# Editing a nanobody against a YbjN domain-containing protein

The target was a YbjN domain-containing protein from Pseudomonadota: MAIDLAEVSEFNDNALQVVERVVTAAKLQFEWFSSDDIAAEYKGRWGSYQLWFAVRKDVQVMHVSCGLDLHVSEAKFGDLYPLLAKINERLWLGHFDVWHEEGQPNWRHAVVFREGPVPNDQQISEIVGAAIDDCERYFPAFREVLQCGTDPDIALAAAITDTIGEA

The starting nanobody, numbered sequentially along the chain: QVQLQESGGGLVQAGGSLRLSCAASGRTIFIRRIGWFRQAPGTEREFVAAISWNSGNTYYADSVKGRFTISIDKAKNTVYLQMNSLKPEDTAVYYCAASVNPMRPYEYTYWGQGTQVTVSS

Predicted starting complex, target first:
């Protein structure tokens, strides 16, 4: 009798158990918020980032989000949208978005694993790394636009200049 | 874990006012919204008001708009519901609840034990 039973597990513990191992190895503070959600905190250069890992079992998709500790007032959404579009065309993994009702910029990514293996430790570690690296790189551009009223093109140019110089 | 504790309920005459408090403790860094809900005997729980923890944006059910005001004191991790011009139909147990999942902001995961509000005519 094999334990291969696809039906025996009472929890979706495969993808999020990988997440738990990765955040544990990275020594992040984290908590299971349900059988389908893990949240973690990363203390970065500019502030804390709220990582959220959520699984939808019916479609076998994991969403990862990384919230920036910034507030977007309604008056600033028009300034934010050009910045989002210009940053996002440069990303190959994940994208920035905003939770409009909450007024929070965030990084988002989804992983589909239907009919395949759940992401392994290295894959999850790379996703977490990308989230943090992108948030660290572009946080100052968001802050300049949202708090200082800086033109989005100017704010982005500063972030890009550092990246271009390191090839 | 997030823990929520309501206070401020009681008996009040129609036209009167009450202020409810919802004190949050535990891992409050993950709170996205605090909402107030109410339930009268024999009815479904209904939404009253909510406030976004980060933005301070507020949301109200039509039945309380203009009479109730929700506010937040982030330094005290406390959300208030100021209830003015109370009517007998506002009589219910009031619950505060916290939403923590950024992908499902209307799903409230943590709930307080409730506080009774009774409005006499």
């Amino acid at each position: 009798m094999a334990i291969d039973l696809a039906e025996v597990s009472e929890f979706n513990d495969n993808a999020l158990q990988v997440v738990e191992r990765v955040v544990t190895a990275a020594k992040l503070q984290f908590e299971w918020f349900s059988s389908d959600d893990i949240a973690a905190e990363y203390k970065g250069r500019w502030g804390s980032y709220q990582l959220w890992f959520a699984v939808r079992k019916d479609v076998q998709v994991m969403h990862v989000s990384c919230g920036l500790d910034l507030h977007v007032s309604e008056a600033k959404f028009g300034d934010l949208y050009p910045l989002l579009a210009k940053i996002n065309e440069r990303l190959w993994l994940g994208h920035f978005d905003v939770w409009h009702e909450e007024g929070q910029p965030n990084w988002r990514h989804a992983v589909v694993f239907r009919e395949g293996p759940v992401p392994n430790d290295q894959q999850i570690s790379e996703i977490v790394g990308a989230a943090i690296d992108d948030c660290e790189r572009y946080f100052p551009a968001f802050r300049e636009v949202l708090q200082c009223g800086t033109d989005p093109d100017i704010a982005l140019a500063a972030a890009i200049t550092d990246t271009i110089g390191e090839a | 874990q997030v823990q929520l504790q309501e206070s401020g309920g009681g008996l009040v005459q129609a036209g009167g006012s009450l202020r409810l408090s919802c004190a949050a403790s535990g891992r409050t860094i993950f709170i996205r919204r605090i909402g107030w809900f109410r339930q009268a005997p024999g009815t479904e729980r209904e939404f009253v008001a909510a406030i976004s923890w980060n933005s301070g944006n507020t949301y109200y059910a039509d039945s309380v708009k203009g009479r109730f005001t929700i506010s937040i004191d982030k330094a005290k991790n406390t959300v208030y519901l100021q209830m003015n011009s109370l009517k007998p139909e506002d009589t219910a147990v009031y619950y505060c609840a916290a939403s923590v999942n950024p992908m499902r902001p209307y799903e409230y995961t943590y709930w307080g034990q409730g506080t009774q509000v009774t409005v006499s005519s």

All structures and binding effects here are computed predictions that would need experiments to confirm.

## F30N

Honestly, the F30N mutant looked like a big step backward in predicted binding. The binder's F30, in CDR1, had rested against the target's F33, A39 and A40, and with asparagine there the complex could not be modelled reliably. A small polar amide is probably a poor match for that hydrophobic patch.

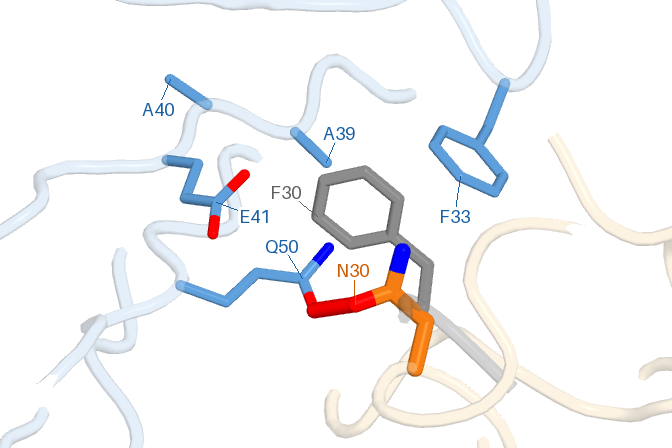
F30N near target F33, A39 and A40, with the old side chain gray, the new one orange and target residues blue. Only one of the repeated predictions is pictured each time, with dashes for its possible hydrogen bonds; the discussion ignores those that don't recur across predictions.

## N54R/T109Q

N54R/T109Q made predicted binding stronger, and the mutant became the incumbent. In CDR2, N54 had hydrogen-bonded to the backbone of target L70, E102 and G103. The longer, positive arginine formed a salt bridge with target D69 and hydrogen bonds to Q50 and Q104. Position 109 in CDR3 made no lasting contact either way, so arginine is the likelier contributor, though neither edit was tested alone.

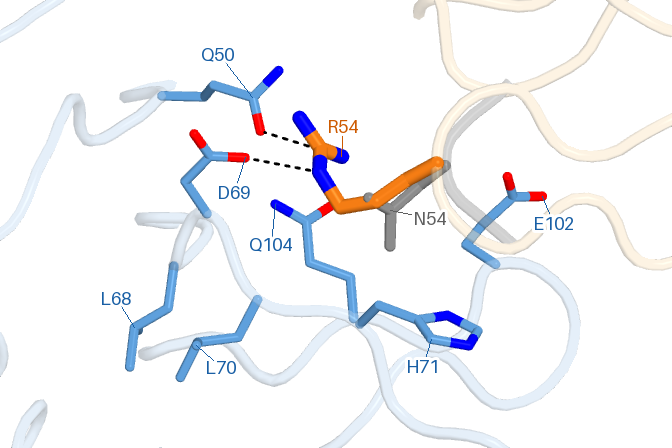
N54R beside target Q50, D69 and Q104.

## V100A on the N54R/T109Q design

With V100A, binding to the target dropped, per the model. This CDR3 position touched target F33 and W52 as either valine or alanine, but the binder's F30 lost W52. The smaller side chain may have supported the surrounding packing less well in this design.

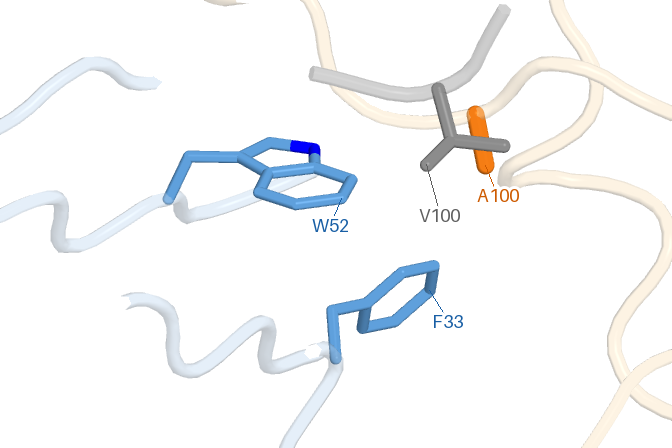
V100A next to target F33 and W52.

## P102D

As for P102D, the binder ended up far worse in predicted binding, with no dependable placement on the target. Its CDR3 proline had nestled against target W52 and W99. Aspartate likely cost it both a rigid loop and a nonpolar surface suited to tryptophan rings.

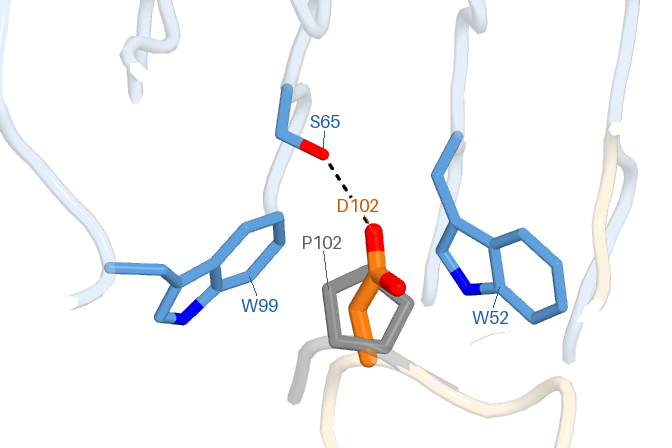
P102D with target W52, S65 and W99.

## R32Y/Y106S

The R32Y/Y106S mutant looked like a major setback in the model, which could not settle on a bound arrangement. R32 in CDR1 had lain against target W99 and E102, and Y106 in CDR3 against target E101. Both positions changed together, so this mutant could not show which mattered.

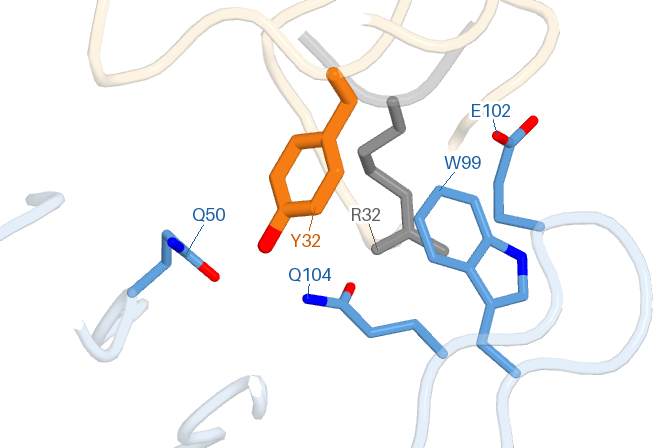
R32Y among target Q50, W99, E102 and Q104.

## R32Y/V100A

R32Y/V100A made predicted binding weaker. The binder's Y32 kept target E102, gave up W99 and hydrogen-bonded to Q104. A100 held target F33 but lost W52, as did the binder's F30. Since V100A had already hurt by itself, the tyrosine was not necessarily to blame.

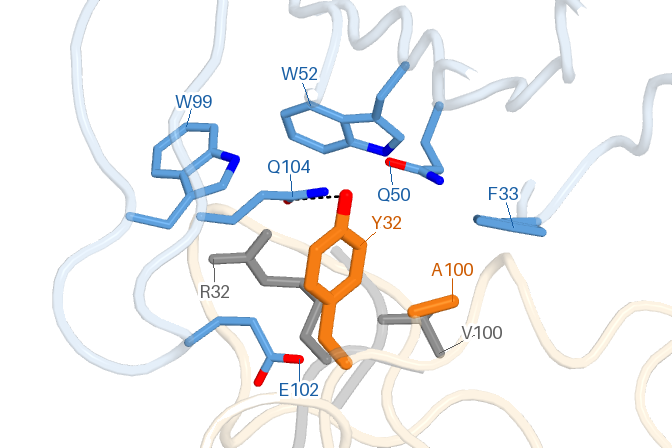
R32Y and V100A with target F33, W52, E102 and Q104.

## Y59W/Y110M

With Y59W/Y110M, modelled binding rose, and both edits joined the incumbent. In CDR2, tryptophan still leaned on target E101 but lost the tyrosine's hydrogen bond to its backbone, while the binder's S55 and N57 regained theirs. M110 in CDR3 kept the contact with target F33. A better-seated CDR2 may explain the gain, but the credit cannot be divided between the edits.

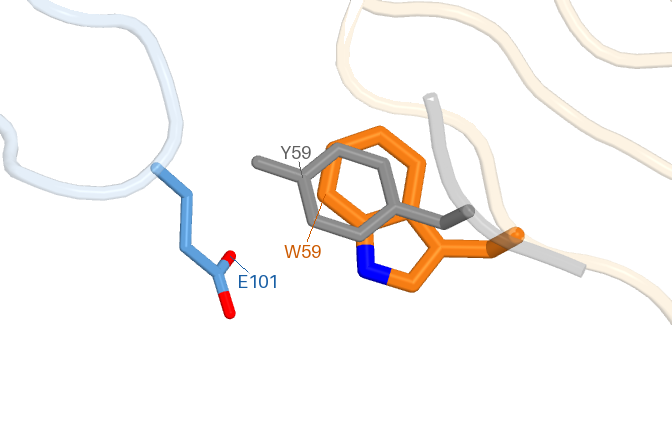
Y59W against target E101.

## F30M/R54Y

As for F30M/R54Y, the binder was predicted to bind much worse. Its M30 retained target F33 and W52 but let go of A39, A40 and Q50. Y54 touched target H71 in place of Q104 and, being uncharged, could not keep the salt bridge to D69. Either loss could have mattered.

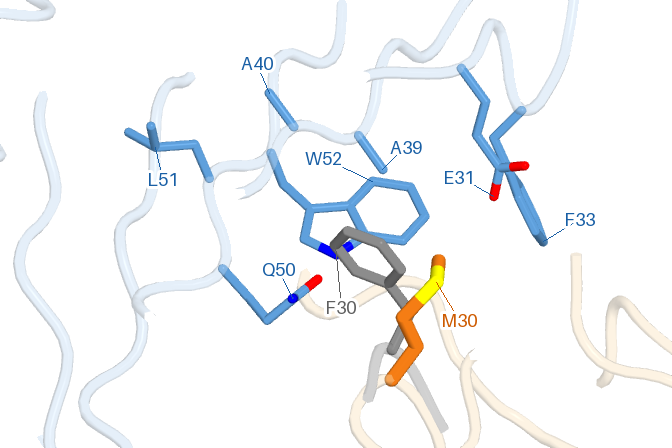
F30M near target F33, A39, A40 and W52.

## P102S

The P102S mutant looked like a large step backward in predicted binding. Serine still touched target W52 and even added a hydrogen bond to S65, but over in CDR1 the binder's F30 lost target Q50 and W52, and its R32 lost E102. Taken with P102D, this suggests that proline's shape and stiffness were worth more than a new polar contact.

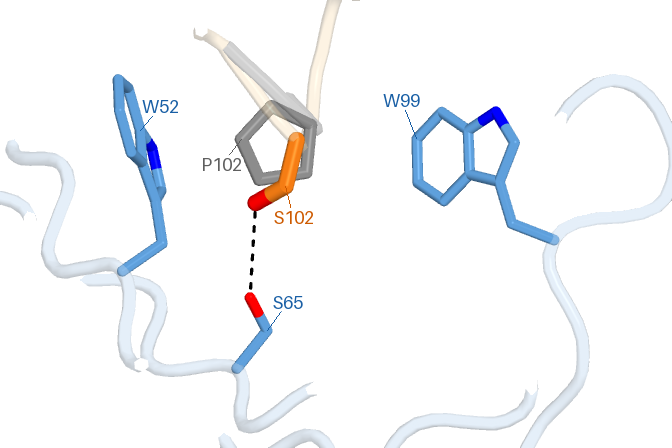
P102S beside target W52, S65 and W99.

## R27Y/F30I

R27Y/F30I made predicted binding far weaker. In CDR1, R27 had only grazed the target, whereas tyrosine lay against target E31 and hydrogen-bonded to the backbone of E41. The binder's I30, however, lost target A39, A40 and Q50. A branched side chain probably could not cover what the flat ring had, although the pairing leaves the blame uncertain.

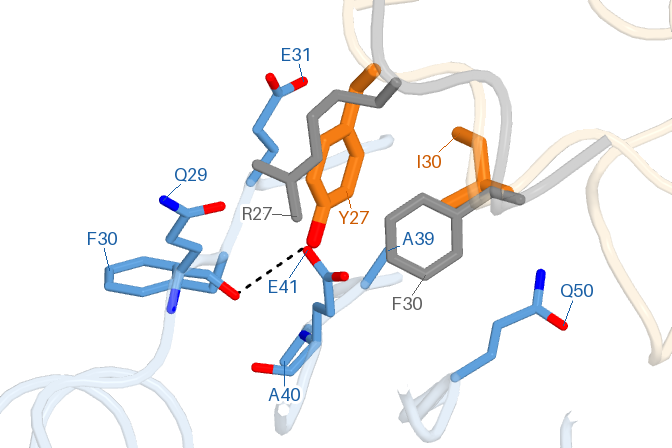
F30I and R27Y with target E31, A39, A40 and E41.

## F30W/S55D

With F30W/S55D, binding fell, per the model. The binder's W30 kept most of phenylalanine's partners and added target E31 and E41, but lost W52. In CDR2, D55 hydrogen-bonded to target H71 instead of the E101 backbone, which the binder's N57 also released. A negative charge may be unwelcome so close to the target's glutamates, though its effect was not isolated.

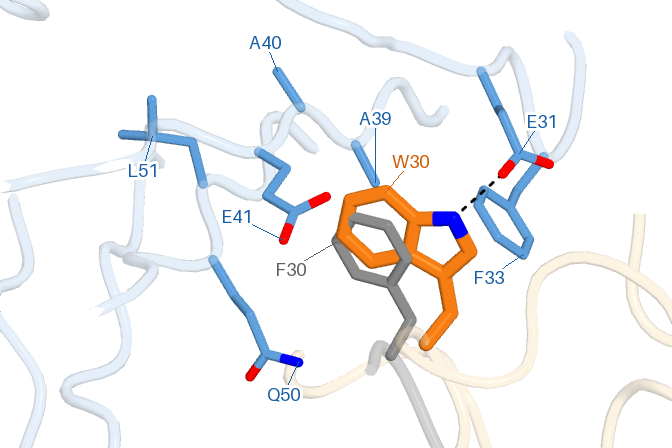
F30W among target E31, F33, A39, A40 and E41.

## F30G/R33S

As for F30G/R33S, predicted binding ended up much worse, and no trustworthy complex emerged. Glycine removed the binder's ring from the patch around target F33, while serine removed CDR1's salt bridges to target E101 and E102. The mutant had shed hydrophobic and electrostatic support at once.

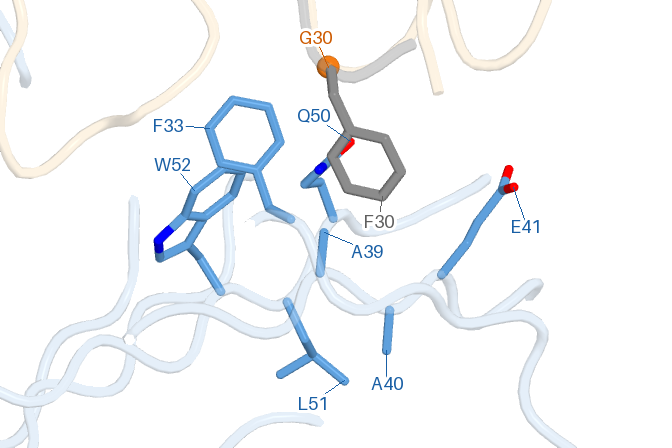
F30G facing target F33, A39, A40 and W52.

## F30L

Honestly, the F30L mutant looked like a step backward in the model. Of phenylalanine's partners on the target, leucine kept only F33, and the binder's neighboring I29 lost target E41. This single edit suggests that being hydrophobic was not enough here, and that the ring's breadth and shape mattered too.

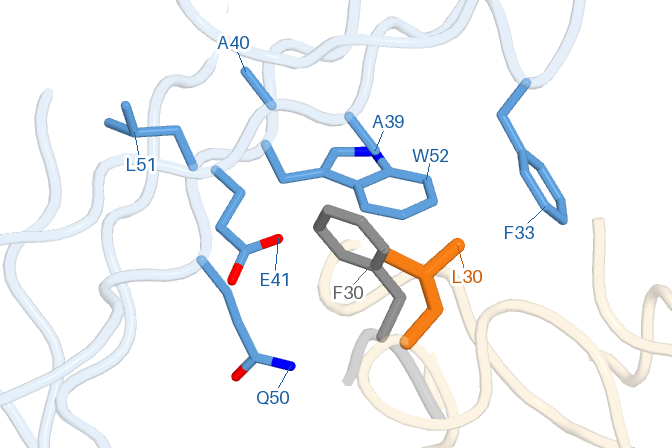
F30L near target F33, A39, A40 and W52.

## N101Y

N101Y made predicted binding weaker. This CDR3 asparagine had hydrogen-bonded to target D37 and W52. Tyrosine touched both but kept only the bond to D37, and the binder's R32 and M103 lost target E102 and A54, respectively. The compact amide apparently fitted better than a bulky ring.

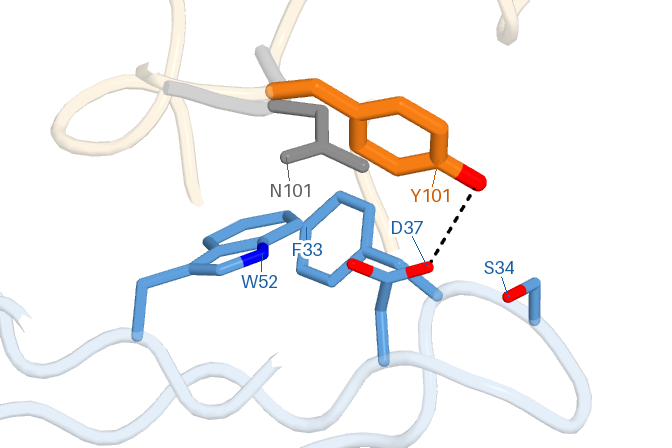
N101Y beside target D37 and W52.

## R32Y

With R32Y alone, modelled binding rose, giving a new incumbent. The binder's tyrosine left target W99, lay against Q50, E102 and Q104, and hydrogen-bonded to Q104. A ring tipped with a hydroxyl plausibly suits these polar side chains, offering both surface and a bonding partner. The gain came even though the binder's R54 lost its salt bridge to target D69 and its F30 lost Q50 and W52. The earlier R32Y mutants had each carried another edit and lacked Y59W/Y110M.

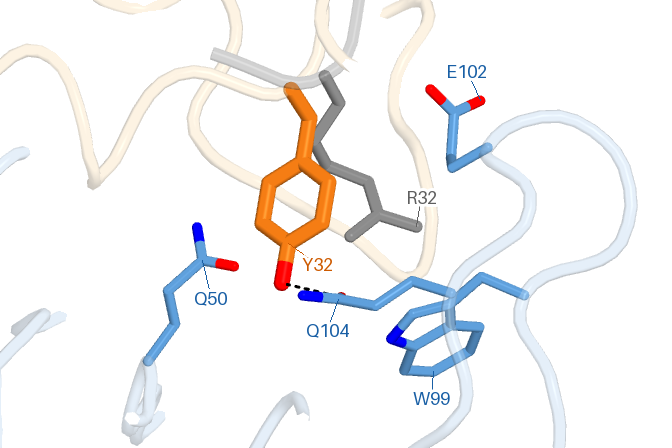
R32Y with target Q50, W99, E102 and Q104.

## I31D

As for I31D, the binder fared far worse in predicted binding and could not be placed with any certainty. Its I31 had only brushed target Q50, so direct contacts do not explain the drop. Aspartate may have disturbed CDR1's shape or been repelled by the acidic target.

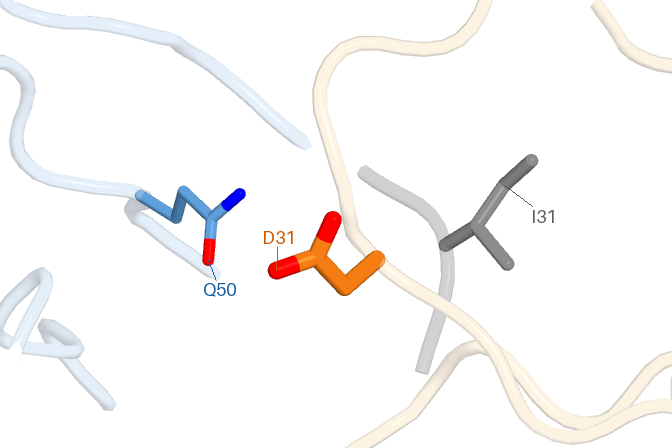
I31D near target Q50.

## R33S/M103L

The R33S/M103L mutant looked like a severe setback in predicted binding, with no reliable bound structure. Serine again removed the binder's salt bridges to target E101 and E102. Leucine replaced a flexible CDR3 methionine that had fitted among target W52, H63 and W99. Both R33S mutants fared badly, which hints that the charge mattered, but each carried a second edit.

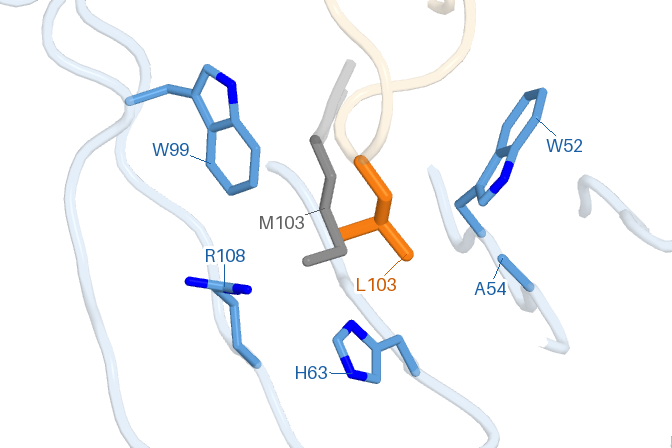
M103L among target W52, H63 and W99.

## V100A on the design carrying R32Y and Y59W/Y110M

Here V100A made predicted binding stronger, and the edit was kept. Alanine touched target F33 just as valine had. Elsewhere, the binder's V2 reached target E31, its F30 met the target's own F30, and its R54 recovered the salt bridge to D69. Valine was no longer touching target W52 in this incumbent, so trimming it may have cost little and let the binder settle. This mutant differed from the earlier R32Y/V100A only by Y59W/Y110M, showing how much an edit's predicted value can depend on its surroundings.

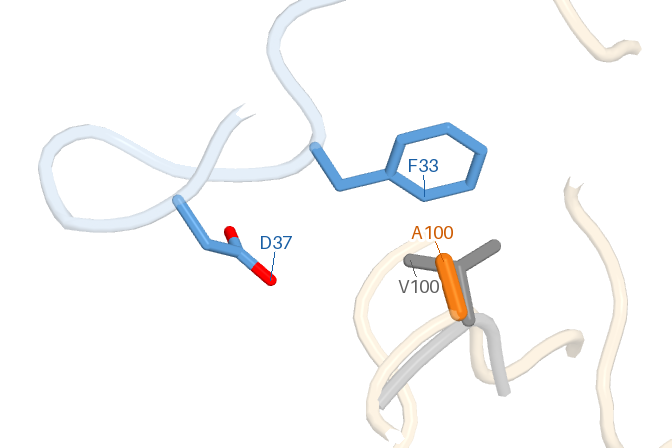
V100A next to target F33 and D37.

## The resulting design

The best design carried R32Y, N54R, Y59W, V100A, T109Q and Y110M. Its interface was modelled with confidence, and its predicted binding was far better than the starting nanobody's.

Its sequence: QVQLQESGGGLVQAGGSLRLSCAASGRTIFIYRIGWFRQAPGTEREFVAAISWRSGNTWYADSVKGRFTISIDKAKNTVYLQMNSLKPEDTAVYYCAASANPMRPYEYQMWGQGTQVTVSS

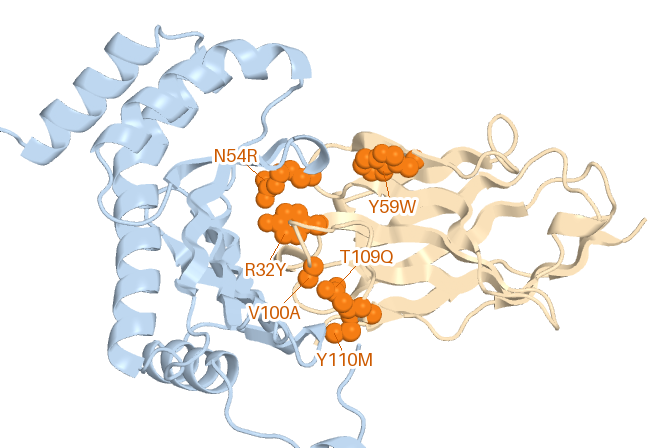
The final complex, with the target pale blue, the binder pale orange and the side chains that differ from the start as orange spheres.

## What this target wants from a binder

The predictions favor a hydrophobic grip on the target's aromatic strand residues. Binder position 30 did best as phenylalanine, covering target F33, A39 and A40, and every mutant that replaced it lost ground. In CDR3, they favor a compact N101 and a rigid P102 against target W52, with the design's flexible M103 reaching H63 and W99. A100 and M110 sat against target F33, although alanine helped only once the other edits were in place.

On the polar side, the favored designs met acids with arginines: the binder's R33 at target E101 and E102, and its R54 at D69. Position 32 benefited from a tyrosine bonding to target Q104, while the binder's S55, N57 and W59 gathered around target E101.

The predictions argue against shrinking the ring at binder position 30, replacing P102, enlarging N101 or, more tentatively, removing the charge at 33. They also discourage new acidic side chains, since every mutant that added aspartate, at 31, 55 or 102, was predicted to bind worse.